Biochemist: The target is toluene-4-monooxygenase system protein D.

Target sequence: MTLHAKYSGQNDPNEALHNNNVGPVVRAGDVAHAVVEAAEIDNPDKEIIVDDKLAYVRVMAEDELILKRETLEECLGRPFRMQDLEVNLSSFAGQIEMDSDRVRFYFKHHI

Starting nanobody, numbered sequentially: QVQLQESGGGSVQPGGSLTLSCAASGYTDGISFSGWFRQAPGKENEGVAAINLRTGEITYADSVKGRFTISRDNAKDTVYLRMNSLKPEDTAIYYCASLAEDRDTKVLRMYWGQGTQVTVSS

Structure prediction before any mutation:
């Protein structure tokens, strides 16, 4: 199954310079696929940027990215706890707030 | 609640080396992820190196691969960033950060140190 999120500007050096992009870097696999799909579903007014680096997948949106446990579970097709995202998380951009129901990545000018 | 304290920052010439330390204290049982982030003037905060403490996986930003090494003391609660072959573009405030459970609410959130300045200039 290929990742279906919009893949914009992978050869554009200016894309790497967006200050407000936030989101997870997830180990490649079925959880990464679910993250890409859930990002589209849970953030319908956002452009979702996906950067596939073979061993991991970077998923980003400007200013804020929300992933809901319920949506991740639907996309994955099996029971999902937010701890399952946690063990697949390789890195991220922005600030994180995660509870049992969702994770929120968001931009903050000062740490 | 977790408290983080960085140390080891300073000024070096290009090509030099520094090692940063991050000591964690307080409620450290819930730490699941630790890493180093940096912010240069006029730029966004960026991840530099990270350890997923649940899996042991280590990740580096492309700009520091081969030059920086993140490691963790076997006693745990201290994370290091060894920085070699430093360049002027590495100049930034370096922050230690950990993803950890709040003891009371069980919400996982980021805890940040106060930062330590690294300056690379001739």
């Amino acid at each position: 199954m290929t990742l279906h999120a919009k893949y914009s500007g992978q050869n554009d050096p200016n894309e790497a310079l967006h200050n407000n992009n936030v989101g997870p870097v997830v180990r490649a696999g079925d959880v990464a696929h679910a993250v890409v799909e859930a990002a589209e579903i849970d953030n319908p007014d956002k452009e979702i940027i996906v950067d596939d680096k073979l061993a991991y997948v970077r998923v980003m949106a400007e200013d804020e990215l929300i992933l809901k446990r319920e949506t991740l579970e639907e996309c994955l097709g099996r029971p999902f706890r937010m701890q399952d995202l946690e063990v697949n998380l390789s890195s991220f951009a922005g600030q994180i707030e995660m509870d049992s129901d969702r994770v929120r990545f968001y931009f903050k000018h000062h740490i | 609640q977790v408290q983080l304290q960085e140390s080891g920052g300073g000024s070096v010439q290009p090509g030099g080396s520094l090692t940063l330390s991050c000591a964690a204290s307080g409620y450290t049982d819930g730490i699941s992820f630790s890493g180093w982030f940096r912010q240069a003037p006029g730029k966004e905060n960026e991840g530099v190196a990270a350890i997923n403490l649940r899996t042991g996986e280590i990740t580096y930003a492309d700009s520091v691969k081969g030059r920086f090494t993140i490691s963790r003391d076997n006693a745990k609660d201290t994370v290091y960033l060894r920085m070699n072959s430093l360049k002027p573009e590495d100049t930034a405030i370096y922050y230690c950060a950990s993803l950890a459970e709040d003891r009371d609410t069980k919400v996982l959130r980021m805890y940040w140190g106060q930062g330590t300045q690294v300056t690379v200039s001739s």

Structural biologist: All structures here are computed, and every effect comes from a model's rating of the interface, not from measurement.

Biochemist: What happens with the binder carrying valine in place of Glu57 in CDR2, plus arginine in place of Val107 and phenylalanine in place of Leu108 in CDR3?

Structural biologist: The parent sequence has no reliable docked position, so their original contacts are unknown. Predicted binding is reduced, and the mutant's placement is equally uncertain.

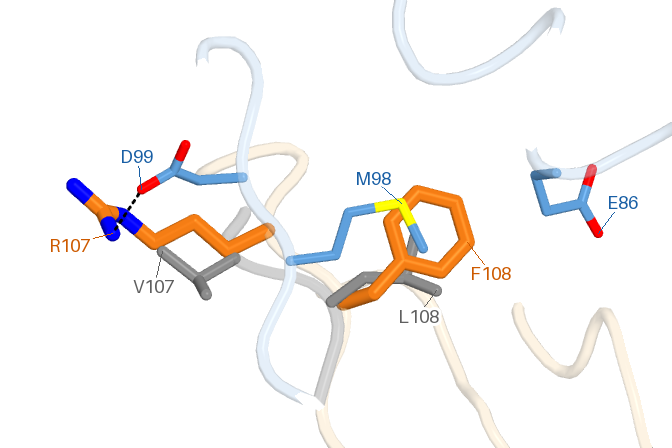
Phenylalanine in place of Leu108 and arginine in place of Val107, with target Glu86, Met98 and Asp99; old side chains are gray, new ones orange and target residues blue. Here and below, any dashes link polar atoms that lie close in one sampled model; a bond that most other predictions lack is treated as absent in the text.

Biochemist: And the same changes at 57 and 107, with glycine in place of CDR3's Ala100?

Structural biologist: Again there are no dependable starting contacts. This mutant underperforms in silico, with no trustworthy complex to explain why.

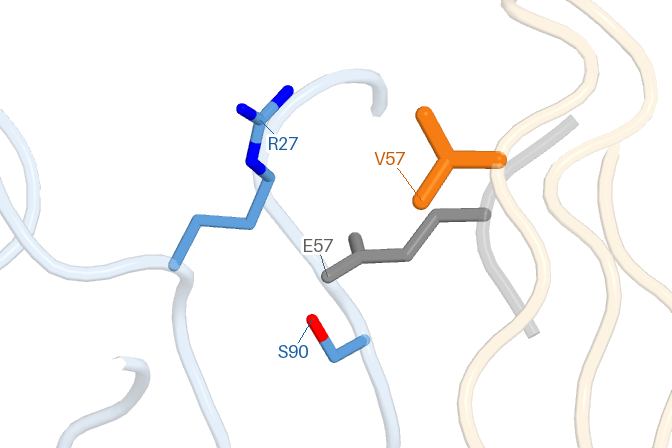
Valine in place of Glu57, with target Arg27 and Ser90.

Biochemist: What about just leucine in place of Val107?

Structural biologist: Valine's partners are still unknown. The mutant is predicted to bind worse, and its docking remains unresolved.

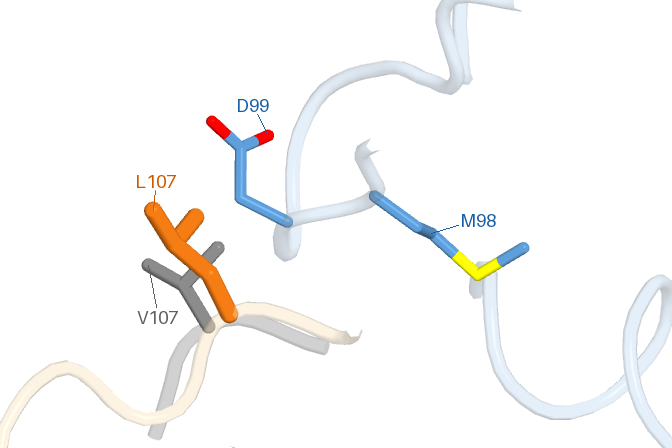
Leucine in place of Val107, with target Met98 and Asp99.

Biochemist: Suppose we have serine in place of Thr55 in CDR2, lysine in place of Leu108 and tyrosine in place of Arg109?

Structural biologist: None has established contacts. Predicted binding is greatly improved, making this the parent sequence, and a credible complex appears. Lys108 forms a salt bridge with target Glu86 and a backbone-to-backbone hydrogen bond with Met98. Tyr109 lies against target Glu97, while Ser55 grazes Val87. Pairing opposite charges plausibly helps, though the changes share the credit.

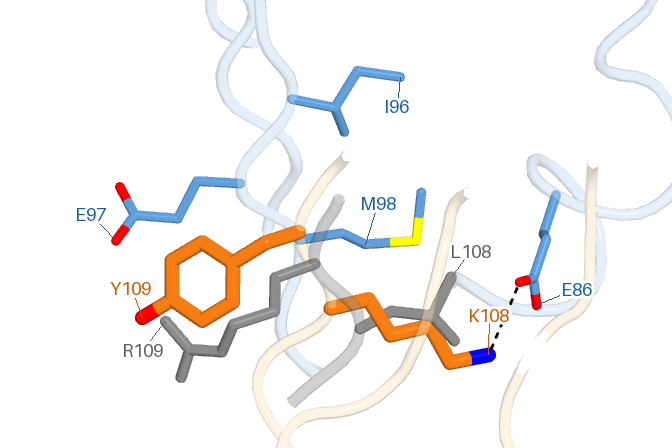
Lysine in place of Leu108 and tyrosine in place of Arg109, with target Glu86, Ile96, Glu97 and Met98.

Biochemist: How about phenylalanine in place of Leu53, tyrosine in place of Glu101 and asparagine in place of Met110?

Structural biologist: Only Met110, in CDR3, touches the target consistently, resting on Phe92 and Ile96 and bonding backbone to backbone with Ile96. The mutant outperforms in silico, and all three changes carry forward. Asn110 retains those neighbors and hydrogen-bonds to Gln95 and the backbones of Gly94 and Ile96, so its amide may suit this strand edge. The new aromatics make no lasting contact. Elsewhere, binder Arg54 gains a salt bridge to target Glu86.

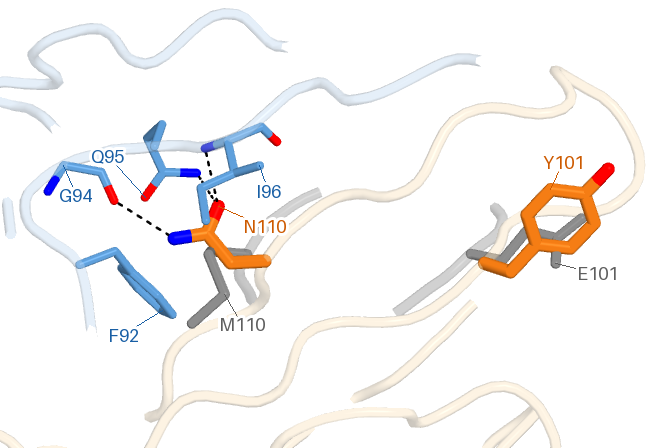
Asparagine in place of Met110 and tyrosine in place of Glu101, with target Phe92, Gly94, Gln95 and Ile96.

Biochemist: What does serine in place of Ala50 do?

Structural biologist: This CDR2 alanine only brushes target Ser90. With serine, the binder is predicted to bind better, and the change stays. Ser50 hydrogen-bonds to the Ser90 backbone, probably because its hydroxyl adds a polar partner with little extra bulk.

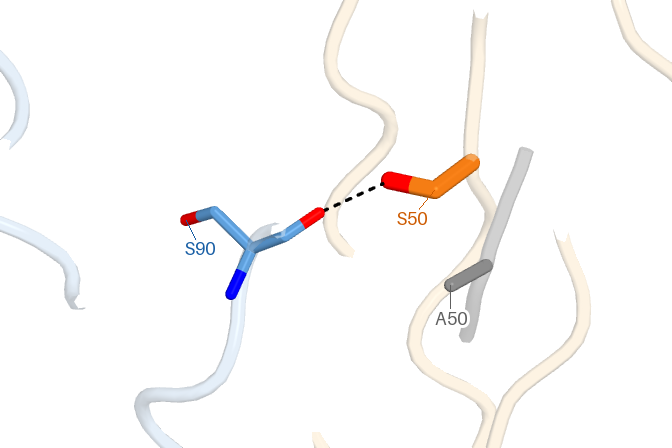
Serine in place of Ala50, with target Ser90.

Biochemist: Within CDR3, what about valine in place of Leu99, tyrosine in place of Lys108 and leucine in place of Asn110?

Structural biologist: Leu99 nestles against target Glu86 and Ile96, Lys108 pairs with Glu86, and Asn110 bonds to the Gly94 and Ile96 backbones. Predicted binding is sharply reduced, and the docking becomes unreliable. Losing both the positive charge and the amide is a likely cause.

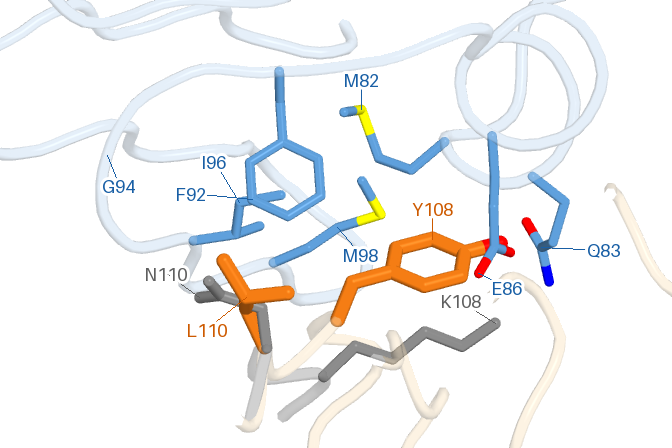
Leucine in place of Asn110 and tyrosine in place of Lys108, overlaid on the parent complex with target Glu86, Phe92, Gly94 and Ile96.

Biochemist: And asparagine in place of Ser32, alone?

Structural biologist: That CDR1 serine hydrogen-bonds to target Glu86. The mutant is predicted to bind far worse, with no convincing placement. Asparagine can also donate hydrogen bonds, so I infer that serine's small size or geometry matters.

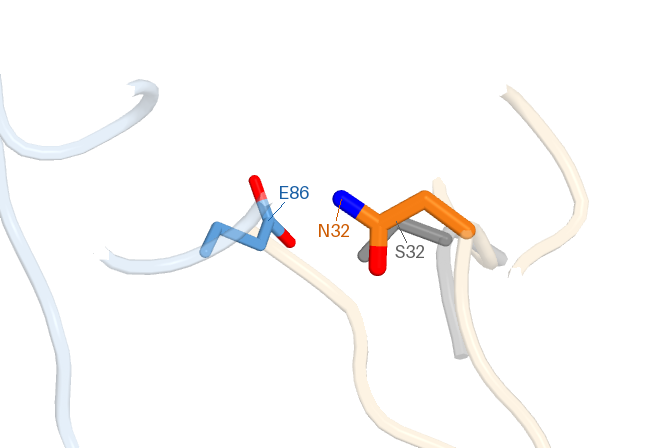
Asparagine in place of Ser32, overlaid on the parent complex with target Glu86.

Biochemist: What of tyrosine in place of Arg54, isoleucine in place of Leu99 and aspartate in place of Asn110?

Structural biologist: Arg54, in CDR2, bridges to target Glu86 and touches Val87; Leu99 and Asn110 sit as before. This combination underperforms badly in silico and lacks a dependable complex. Tyrosine cannot form the salt bridge, and aspartate's side chain cannot donate hydrogen bonds to backbone carbonyls; either could contribute.

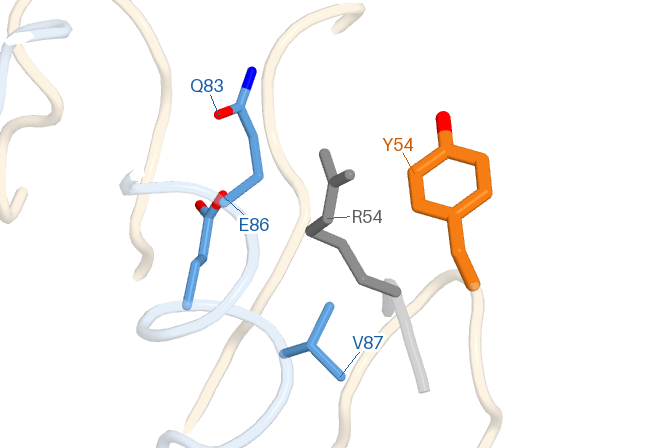
Tyrosine in place of Arg54, overlaid on the parent complex with target Gln83, Glu86 and Val87.

Biochemist: How does valine in place of Asn52 fare, with asparagine in place of Tyr109?

Structural biologist: Asn52, in CDR2, hydrogen-bonds to the backbones of target Glu86, Val87 and Leu89, and Tyr109 leans on Glu97. Predicted binding is much reduced. The binder shifts, Val52 merely rests against Val87, Asn109 hardly reaches the target, and Arg54 loses its salt bridge. The missing amide at 52 may have held CDR2 in position, though losing the ring at 109 could matter too.

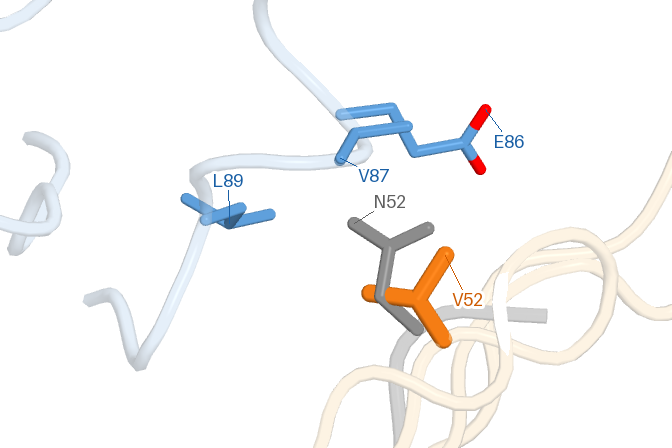
Valine in place of Asn52, with the parent binder overlaid on the new complex and target Glu86, Val87 and Leu89.

Biochemist: What about tyrosine in place of Ser32, leucine in place of Arg54 and arginine in place of Lys108?

Structural biologist: All three original residues engage target Glu86. The mutant is predicted to bind much worse and has no clear docked position. Disturbing that whole cluster probably explains it, but arginine keeps the charge at 108 and can't be judged separately.

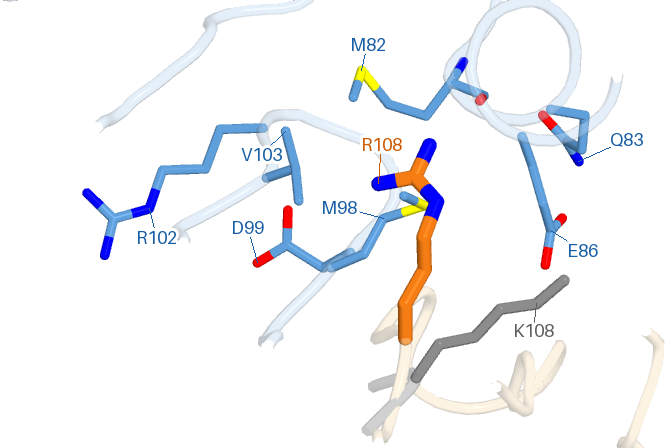
Arginine in place of Lys108, overlaid on the parent complex with target residues including Glu86, Met98 and Asp99.

Biochemist: Consider valine in place of Glu57, glutamate in place of Lys106 and leucine in place of Asn110.

Structural biologist: Glu57 forms a salt bridge with target Arg27, CDR3's Lys106 skims Asp99, and Asn110 bonds along the strand edge. The result underperforms by a wide margin in silico. Val57 touches Arg27 without the bridge, and Glu106 brings a negative charge near Asp99. Leu110 keeps the backbone bond to Ile96 but loses Gly94 and Gln95. Weaker polar pairing may be responsible.

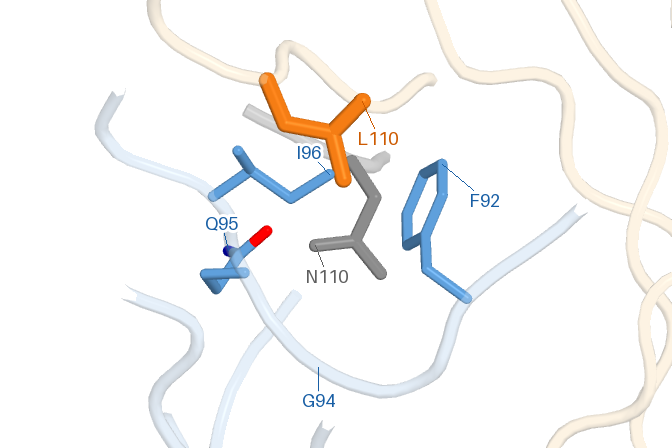
Leucine in place of Asn110, with target Phe92, Gly94, Gln95 and Ile96.

Biochemist: And arginine in place of Val107, histidine in place of Asn110 and glutamine in place of Tyr111?

Structural biologist: Val107 sits against target Glu97 and Met98, Asn110 is as before, and neighboring Tyr111 has no persistent partner. Predicted binding is strongly reduced, leaving the placement uncertain. Larger side chains at 107 and 110 might crowd the strand, but no contacts confirm that.

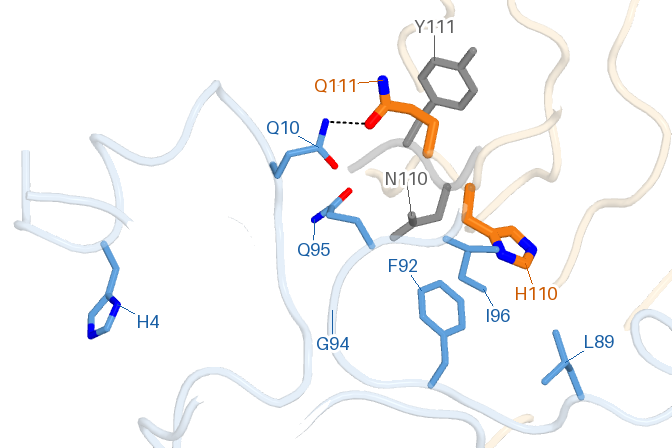
Histidine in place of Asn110 and glutamine in place of Tyr111, with target residues including Phe92, Gly94, Gln95 and Ile96.

Biochemist: What happens with leucine in place of Glu57 and arginine in place of Thr105?

Structural biologist: Glu57 pairs with target Arg27, while CDR3's Thr105 makes no regular contact. Predicted binding is improved, and this becomes the parent sequence. Leu57 lies against Arg27 and Ser90, and binder Asn52 and Ser55 settle onto Val87, with Ser55 bonding to its backbone. A snugger CDR2 may outweigh the lost salt bridge. Arg105 sits near the target's own Lys108, a like-charge pairing that doesn't explain the gain.

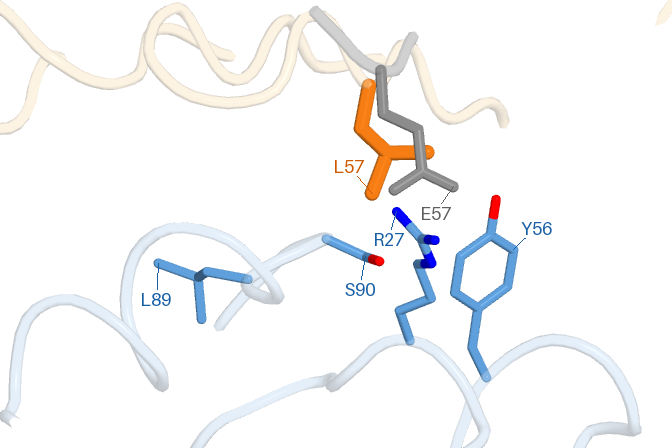
Leucine in place of Glu57, with target Arg27, Tyr56, Leu89 and Ser90.

Biochemist: Then valine in place of Leu57, with leucine in place of Asn110?

Structural biologist: Leu57 touches target Arg27 and Ser90, and Asn110 hydrogen-bonds with Gln95 and the Ile96 backbone. This pair is predicted to bind far worse, without reliable docking. Valine may be too short, and leucine's side chain offers no hydrogen bonds.

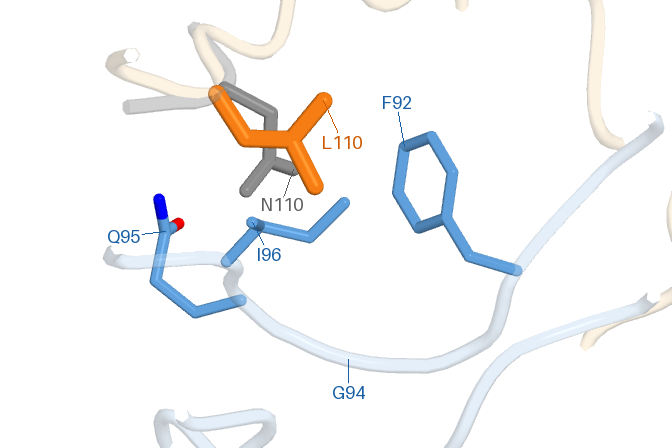
Leucine in place of Asn110, overlaid on the parent complex with target Phe92, Gly94, Gln95 and Ile96.

Biochemist: What about lysine in place of Val107, arginine in place of Tyr109 and leucine in place of Asn110?

Structural biologist: Val107 contacts target Glu97 and Met98. Tyr109 rests on Gln95 and Glu97 and hydrogen-bonds to target Lys108, while Asn110 bonds with Gln95 and Ile96. In silico, the mutant underperforms heavily. Lys107 gains a salt bridge to Glu97, but Arg109 only grazes Ile96 and Leu110 loses the bonds to Gln95. The new bridge apparently cannot offset those losses.

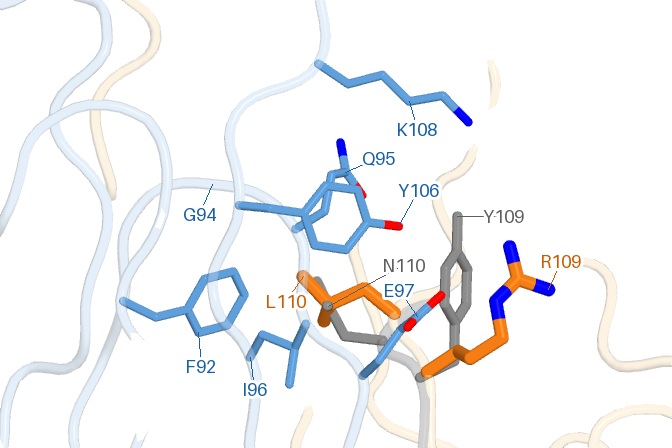
Leucine in place of Asn110 and arginine in place of Tyr109, with target Phe92, Gln95, Ile96, Glu97 and Lys108.

Biochemist: Which design comes out best overall?

Structural biologist: The one carrying Ser50, Phe53, Ser55, Leu57, Tyr101, Arg105, Lys108, Tyr109 and Asn110. It is predicted to bind far better than the starting nanobody, with a confidently modelled interface.

Its sequence: QVQLQESGGGSVQPGGSLTLSCAASGYTDGISFSGWFRQAPGKENEGVASINFRSGLITYADSVKGRFTISRDNAKDTVYLRMNSLKPEDTAIYYCASLAYDRDRKVKYNYWGQGTQVTVSS

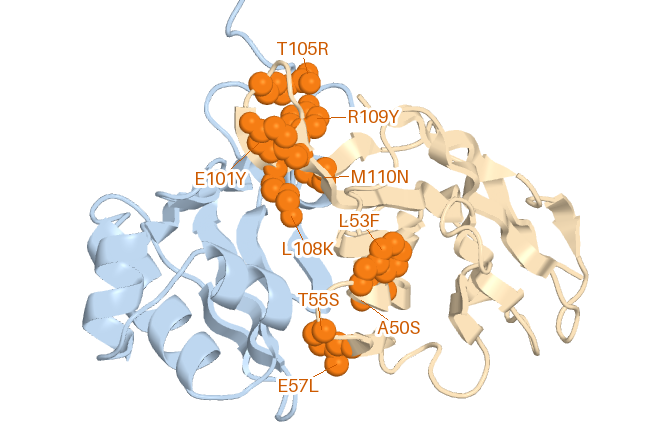
The whole final complex, with the target pale blue, the binder pale orange and side chains that differ from the start as orange spheres.

Biochemist: So what does this target want from a binder?

Structural biologist: The predictions favor surrounding target Glu86 with a small hydroxyl at binder position 32 and positive charges at 54 and 108. In CDR2, they favor compact polar residues, Ser50, Asn52 and Ser55, bonding to the target backbone from Glu86 to Ser90, with Leu57 against Arg27. Along the target's Gln95 to Met98 strand, they favor Val107, an aromatic Tyr109 and the amide of Asn110. Binder Phe33, Phe37 and Trp112 cover target Phe92, and Leu99 meets Ile96, although those three aromatics are never varied.

The predictions argue against enlarging Ser32, removing the charges around Glu86, putting valine at 57, or replacing the amides at 52 and 110. Only the serines at 32 and 50 are supported by single changes in a well-defined complex; the other preferences are inferred from contacts and combined changes.